The patch this binder covers, on an SMI1/KNR4 family protein from an unclassified Verrucomicrobium, spans a helical stretch, several strands and the loops beside them. The binder is a 74-residue minibinder that meets it mainly through helices 1 and 3. Every structure and binding outcome here is computed, not measured.

Target: MKVVASLFPPGANQDVIRAVRAVLPAAVPDDYFEFLARSDGGEVGFDEDDPAWFDCLQLYSSSEMLSLRSVFEELWPTFVVIGSDGGTQHLAYDMTAGEPWPLVMHLPGSGSTRVAATMTELAERYFRPVGEVIA

Starting binder: MTPEEVEEAVVEVLAAYDAVQRVRRREAAGFDPELTEEVEERMERLARRYGESPTDLDDLVALFERLLRMRPPQ

Predicted starting complex, target first:
């Protein structure tokens, strides 16, 4: 699939990152916060036609995490949600899979699909400039 | 509402939140967003289903909280 849209905002400052850390479980891996320091969220769109796969991937910004964390914690207490496909699937650390928690796409009523072992892997694979082809 | 119905409702509101944020981010980056129609459709659907039309992100957060309070005790 090919990246057809991307947006990587300026990184969050350390005070903001500290605030996000304070509302998340301590075991959320450091490379997630390192990504936020480089890009405060992000968005990529793909030319993917497979209905079983996502054609958009977004990472919530630090401000969105602060606004939405309590909703996700109450709704899905076994996940740390950090993004979505812009629809009904949500990108999350799966706390039931043991530390280090893998990243999954969670689809309510259907279950979860593993998408990466780490935020670093996820970002290197998917958060790419427009025009790049992803395997 | 059943727990499943509450989950569906909250996920629908999250999709509207995500759509509003995508439009705002693209506008701030100088892109001409194609998402305005999707946002309007999602907000109209929320208004039909839950009454008063949400108009901003604070309204959507309030709707999340209201829906979660409708969840039956486990």
């Amino acid at each position: 699939m090919k990246v057809v849209a991307s947006l990587f905002p300026p990184g969050a400052n350390q005070d903001v990152i500290r605030a996000v850390r304070a509302v998340l479980p301590a075991a959320v891996p450091d490379d997630y916060f390192e990504f936020l320091a480089r890009s405060d969220g992000g968005e990529v769109g793909f030319d993917e036609d497979d209905p079983a796969w996502f054609d958009c991937l977004q990472l919530y910004s630090s401000s969105e995490m602060l606004s939405l964390r309590s909703v996700f914690e109450e709704l899905w207490p076994t996940f740390v949600v950090i993004g979505s496909d812009g629809g009904t699937q949500h990108l999350a650390y799966d706390m039931t899979a043991g530390e280090p928690w893998p990243l999954v796409m969670h689809l309510p009523g259907s279950g979860s699909t593993r998408v990466a072992a780490t935020m670093t892997e996820l970002a290197e694979r998917y958060f790419r400039p427009v025009g790049e082809v992803i395997a | 509402m059943t727990p499943e119905e509450v989950e569906e409702a909250v996920v629908e509101v999250l999709a509207a939140y995500d759509a509003v944020q995508r439009v705002r981010r693209r506008e701030a980056a100088g892109f001409d967003p194609e998402l305005t129609e999707e946002v309007e459709e999602r907000m109209e659907r929320l208004a039909r289903r839950y009454g008063e039309s949400p108009t901003d992100l604070d309204d959507l957060v309030a709707l999340f909280e209201r829906l979660l309070r409708m969840r039956p005790p486990q």

Edits always refer to the binder, and each trial is made on, and compared with, the current lead, initially the starting design.

Trial 1 is Q21N, shortening a helix 1 glutamine that hydrogen-bonds to target E64. With this edit, affinity will probably stay put. Asparagine makes the same bond, so the shorter amide seems to reach well enough. The current lead stays.

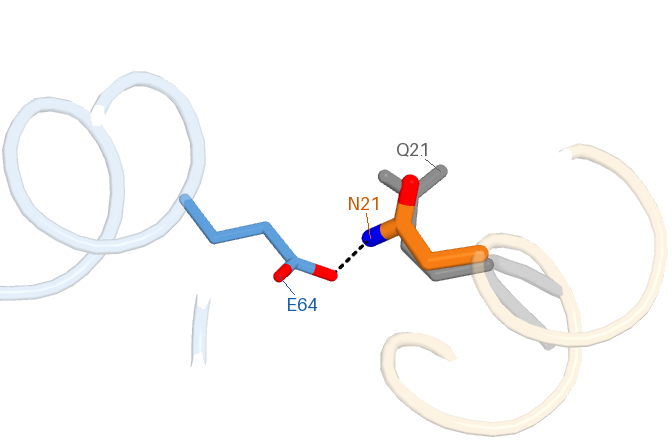
Q21N beside target E64, with the old side chain gray, the new one orange and target residues blue. Here and below, any dashes link polar atoms that lie close in one sampled model; the text follows the consensus of the predictions, so the two can differ.

Trial 2 is F64A, on helix 3, where the phenylalanine rests against target L68 and V71. In silico, this should raise affinity by a large margin. Alanine still touches target V71, while binder L14 gains contact with that valine and binder L68 with target L75. The ring may have kept neighboring side chains from settling against the target helix. F64A enters the current lead.

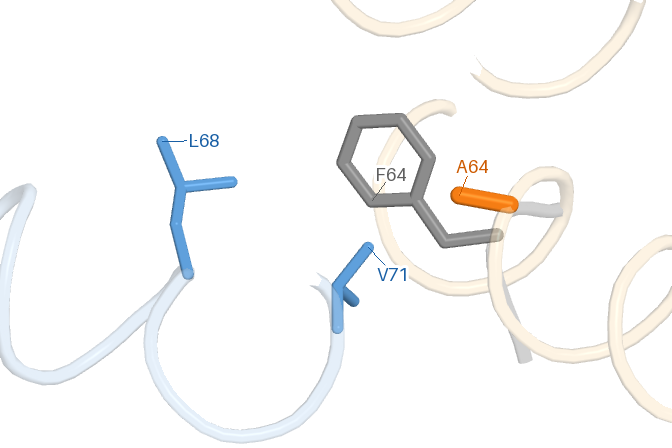
F64A with target L68 and V71.

Trial 3 combines L14Y, R26L, R42F and R71L. Binder L14 touches target V71 and F72, R26 pairs with target E43, R42 grazes target G86 and G87, and R71 hydrogen-bonds to the backbone of target E74. The prediction classes this set as strongly affinity-reducing, and it is dropped. No reliable binding arrangement emerges, so there are no new contacts to read. Crowding by tyrosine or the loss of arginine bonds could each contribute.

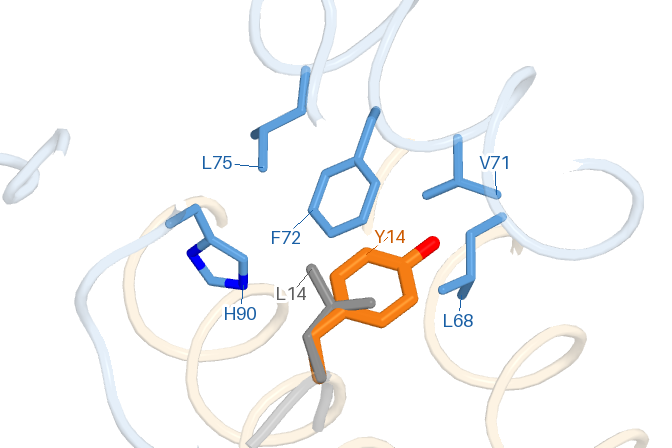
L14Y with target L68, V71, F72, L75 and H90.

Trial 4 is Q21R, replacing the amide that bonds to target E64. Following this edit, the binder is expected to hold about as tightly as the current lead, which stays. Arginine forms a salt bridge with target E64, hydrogen-bonds to Q58 and the L59 backbone, and touches Y60. Binder R25 meanwhile loses its bridge to target E43, which may offset those gains.

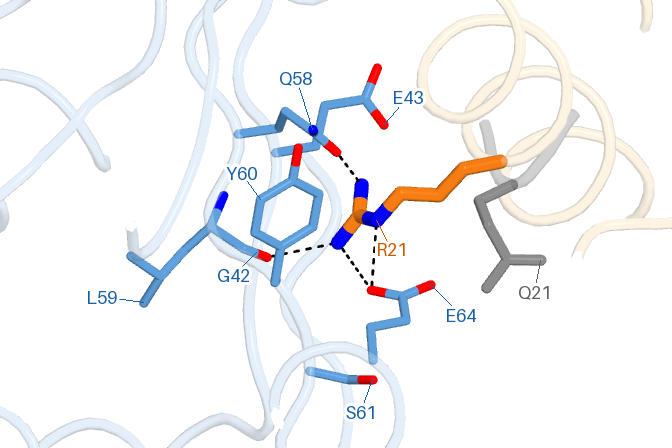
Q21R with target E43, Q58, L59, Y60 and E64.

Trial 5 is E65R, at a helix 3 glutamate that only brushes target S70 and V71. The computed effect on target engagement is a plain improvement. Arginine hydrogen-bonds to target S70. The edit also removes a negative charge facing a helix that carries glutamates of its own, and either change might help. E65R joins the current lead.

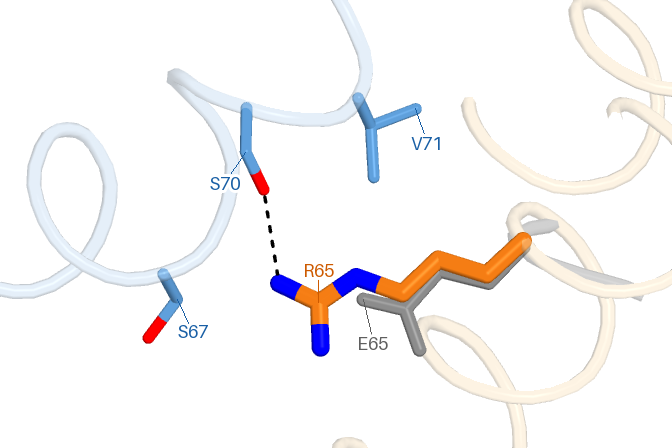
E65R with target S67, S70 and V71.

Trial 6 is A19V, at a helix 1 alanine with no consistent target contact. The variant's predicted engagement remains steady. Valine just reaches target G86, and binder R22 gains contact with target Q58, apparently too little to matter. The edit is not kept.

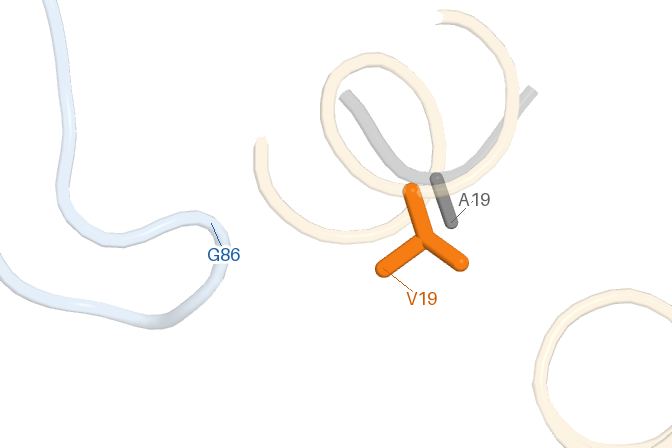
A19V near target G86.

Trial 7 combines V10D, V11F, D18H and R71K. Binder V10 touches target L75, V11 touches target W76 and T88, D18 hydrogen-bonds to target Y60 and S84, and R71 to the target E74 backbone. With these edits, affinity will probably fall steeply, so they are discarded. The binder shifts: F11 meets target P108, K71 bonds to target S67, and H18 keeps a bond to target Y60 while reaching G87 and H90. D10 puts a charge against target L75, a plausible cost, though no edit is isolated.

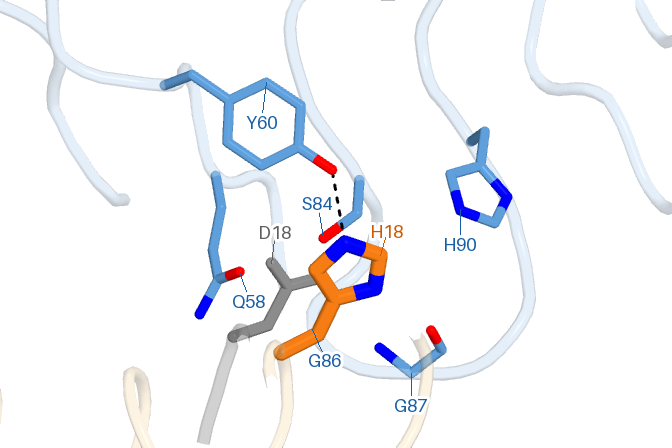
D18H with target Q58, Y60, S84, G86, G87 and H90.

Trial 8 combines T36V and V39A on helix 2 with R65Q and M70Q on helix 3. Only R65 has a regular partner, target S70. In silico, the set should not appreciably alter affinity, and the current lead stays. Q65 merely skims target S70 and V71, and the other three remain out of contact. Unless another edit compensates, avoiding a negative charge at binder position 65 may matter more than the hydrogen bond.

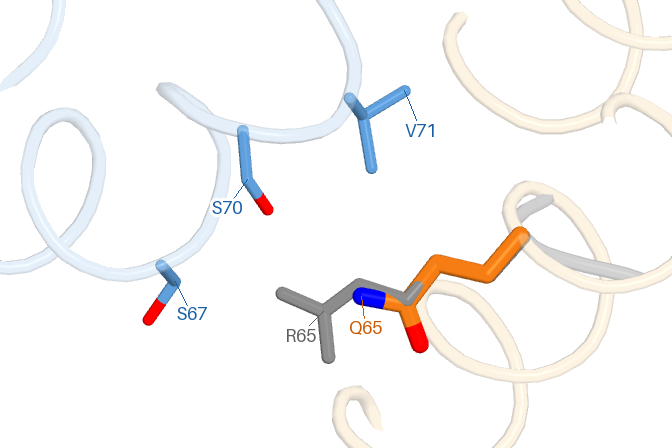
R65Q with target S67, S70 and V71.

Trial 9 is L14V, trimming a helix 1 leucine that leans on target F72. It comes out as affinity-neutral in the model and is not adopted. Valine still touches target F72, suggesting that a smaller aliphatic group is enough here.

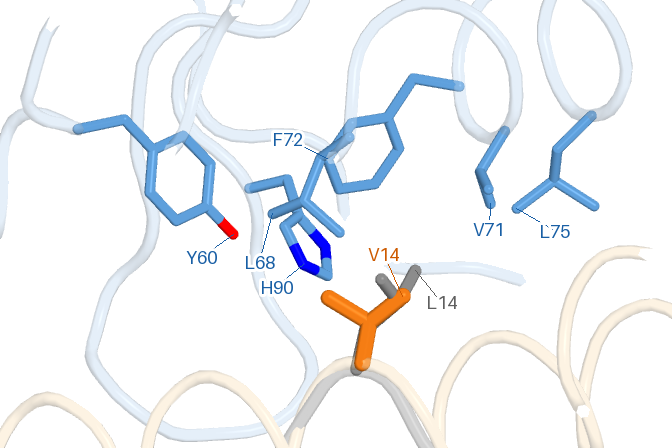
L14V with target Y60, L68, V71, F72, L75 and H90.

Trial 10 combines A19V, V20W and Q21R on helix 1 with L60F on helix 3. Of the old residues, only Q21 engages the target, at E64. Following these edits, the binder is predicted to bind more tightly. R21 bridges both target E43 and E64 and also contacts Q58, L59 and Y60. V19 grazes target G86 and G87, while W20 and F60 make no lasting contact. A19V and Q21R were each neutral alone, so the gain may come from the combination or from indirect effects of the aromatics. All four enter the current lead.

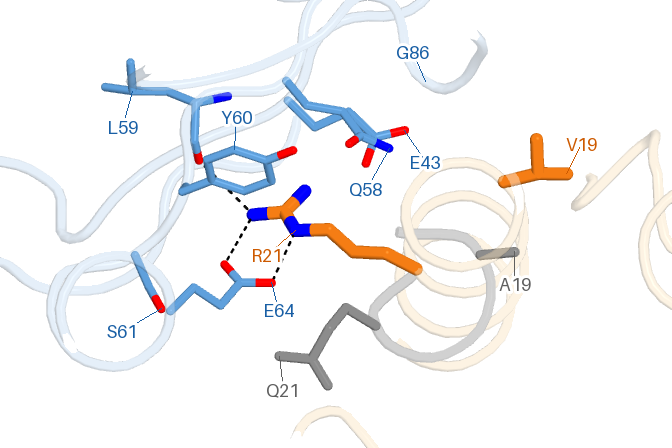
Q21R and A19V with target E43, Q58, L59, Y60, E64 and G86.

Trial 11 is T36V alone, at a helix 2 threonine that does not engage the target. Modelled engagement is comparable to that of the current lead, which stays. Valine finds no partner either, the likely reason it makes little difference.

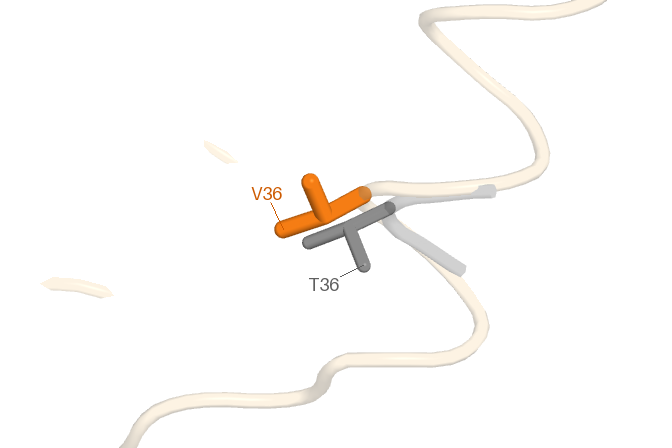
T36V, with no target residue close enough to draw.

Trial 12 combines D18E, R25Y, R26Y and L57A. Binder D18 hydrogen-bonds to target Y60 and H90, R25 skims target L7, P9 and E43, and R26 touches target A5 and bridges E43. L57, on helix 3, lies against target E64, S67 and L68. The variant's predicted engagement fades sharply, and it is set aside. E18 bonds to target Y60 and S84, Y25 touches target L7 and E43, Y26 loses the salt bridge, and A57 loses contact. Lost charge pairing, lost packing and the longer acid are all candidate causes.

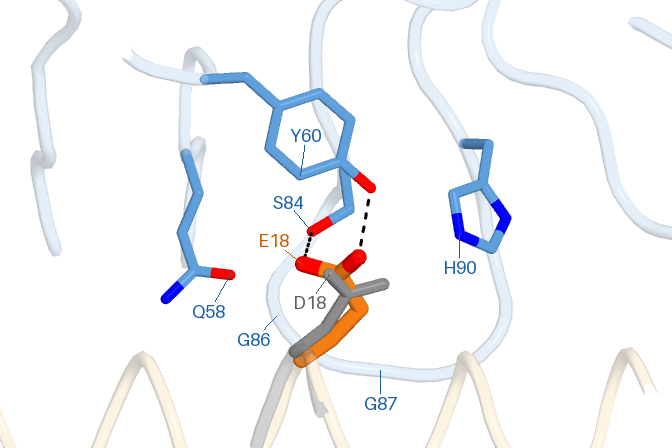
D18E with target Q58, Y60, S84, G86, G87 and H90.

Trial 13 combines Y17P, A29H, F31N and R65E. Binder Y17 hydrogen-bonds to target E64, A29 touches target L7, the loop residue F31 covers target A5, S6, L7 and V130, and R65 bonds to target S70. With this set, affinity will probably drop a long way, so the current lead stands. P17, H29 and N31 all lose contact, and E65 trades the hydrogen bond for contact with target V71. Proline may disrupt helix 1, and R65E undoes an earlier gain, but their shares are unknown.

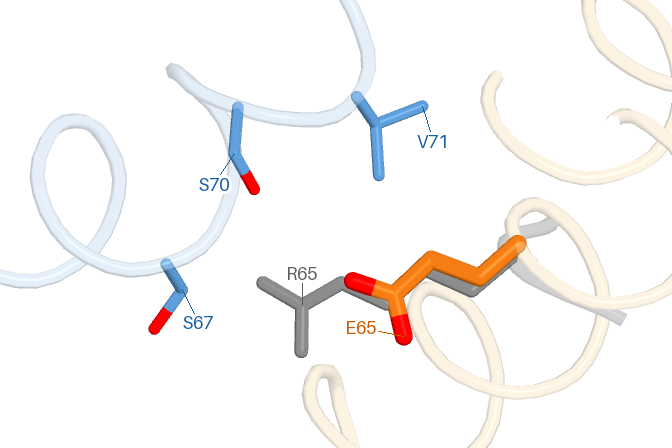
R65E with target S67, S70 and V71.

Trial 14 is L68Y, at a helix 3 leucine that sits against target V71 and E74. In silico, it should plainly lower affinity, and it is not kept. Tyrosine touches target E74 and L75 and bonds to the E74 backbone, while binder R71 loses its bond to that backbone. Binder positions 64 and 68 both lose target V71. The ring seems to disturb a close fit.

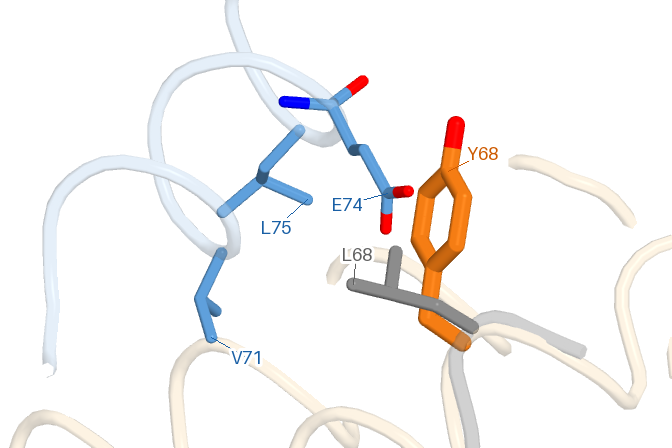
L68Y with target V71, E74 and L75.

Trial 15 combines L14M, A15Y, L57N and R71F. Binder L14 touches target V71 and F72, A15 touches target T88, L57 lies along target E64, S67 and L68, and R71 bonds to the target E74 backbone. The prediction rates the set as heavily affinity-reducing, and it is dropped. M14 meets target L68 and F72, and Y15 spreads over target G86 to T88. N57 only brushes target E64, and F71 loses contact. Those losses could be responsible, as could a bulky ring against the target's glycine loop.

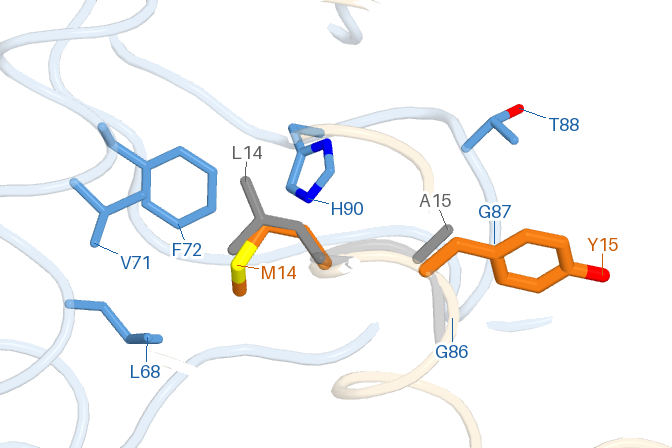
L14M and A15Y with target L68, V71, F72, G86, G87, T88 and H90.

Trial 16 is R21N, replacing the arginine that bridges target E43 and E64 and reaches Q58, L59 and Y60. Following this edit, the binder is expected to bind about as tightly as the current lead, which stays. Asparagine keeps just a hydrogen bond to target E64, while binder R22 picks up a bridge to target E43. A neighbor can apparently cover for R21, which argues against crediting it alone for trial 10.

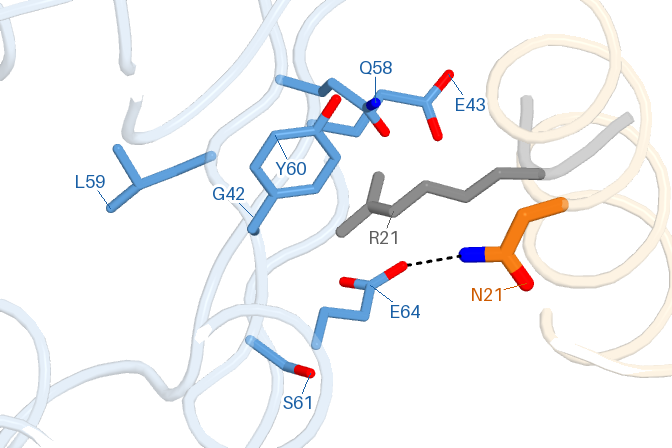
R21N with target E43, Q58, L59, Y60 and E64.

Trial 17 is F31P, removing the loop ring that covers target A5, S6, L7 and V130. Computed engagement is on a par with the current lead, and the edit is not adopted. Proline makes no regular contact, and binder R26 loses its bridge to target E43. The contacts do not explain this tolerance, though this edge may simply contribute little.

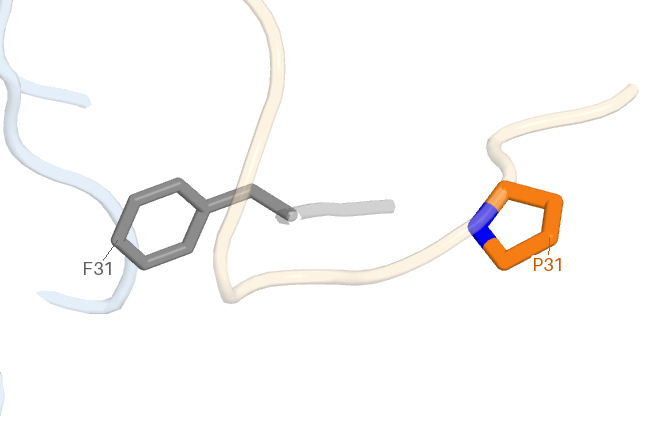
F31P, with the old binder laid onto the new pose and no target residue close enough to draw.

Trial 18 combines R26M, V61Q, R65Q and L68W. Binder R26 touches target A5 and bridges E43, V61 touches target S67, R65 bonds to target S70, and L68 meets target V71 and E74. The variant's predicted engagement plainly weakens, so it is not kept. M26 only grazes target A5, Q61 touches target L68 and V71, and Q65 retains the bond to target S70. W68 bonds to target E74 and touches L75, while binder R71 again loses its backbone bond. The resemblance to L68Y makes tryptophan a suspect, without isolating it.

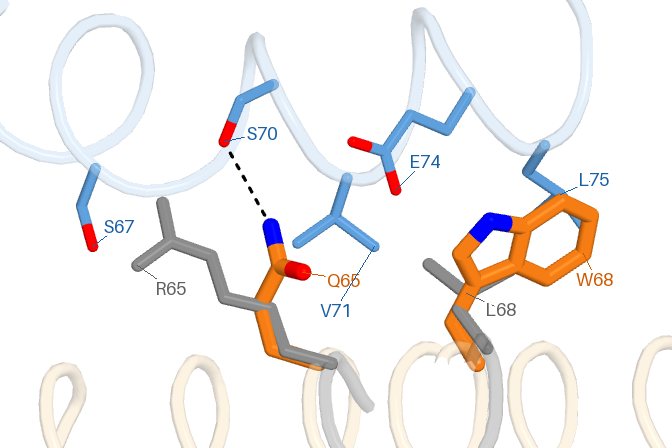
L68W and R65Q with target S67, S70, V71, E74 and L75.

The best design overall is that of trial 10, carrying A19V, V20W, Q21R, L60F, F64A and E65R. It has a confidently modelled interface and is predicted to bind far better than the start.

Its sequence: MTPEEVEEAVVEVLAAYDVWRRVRRREAAGFDPELTEEVEERMERLARRYGESPTDLDDFVALARRLLRMRPPQ

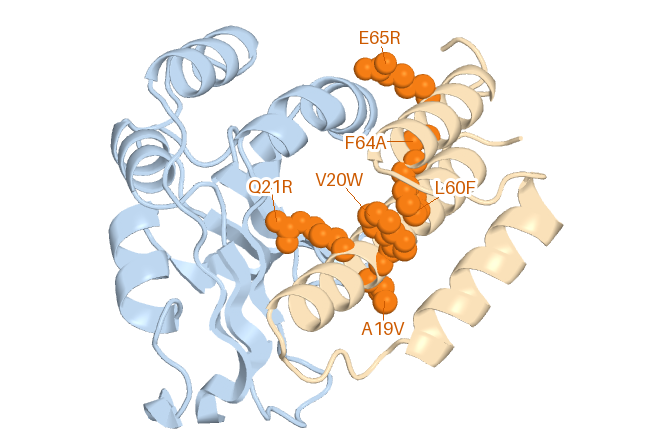
The whole final complex, with the target pale blue, the binder pale orange and side chains that differ from the start as orange spheres.

The predictions favor a close fit of modest nonpolar side chains around target V71, F72 and L75. The clearest choices are alanine over phenylalanine at binder position 64 and leucine over an aromatic at 68, with leucine or valine at 14. At binder position 65 they favor arginine over glutamate, and glutamine appears tolerable. Binder position 21 accepts glutamine, asparagine or arginine, all of which bond to target E64, while the ring at 31 seems dispensable.

Less certainly, because these positions change only in groups, the predictions favor keeping binder V10 and V11 against target L75 and W76, Y17 by target E64, D18 bonded to target Y60, L57 along the target helix, and R71 on the target E74 backbone. V19, W20 and F60 are likewise supported only as part of a set. Avoid extra bulk beside target V71, an acid facing target S70 and, on general grounds, proline within helix 1.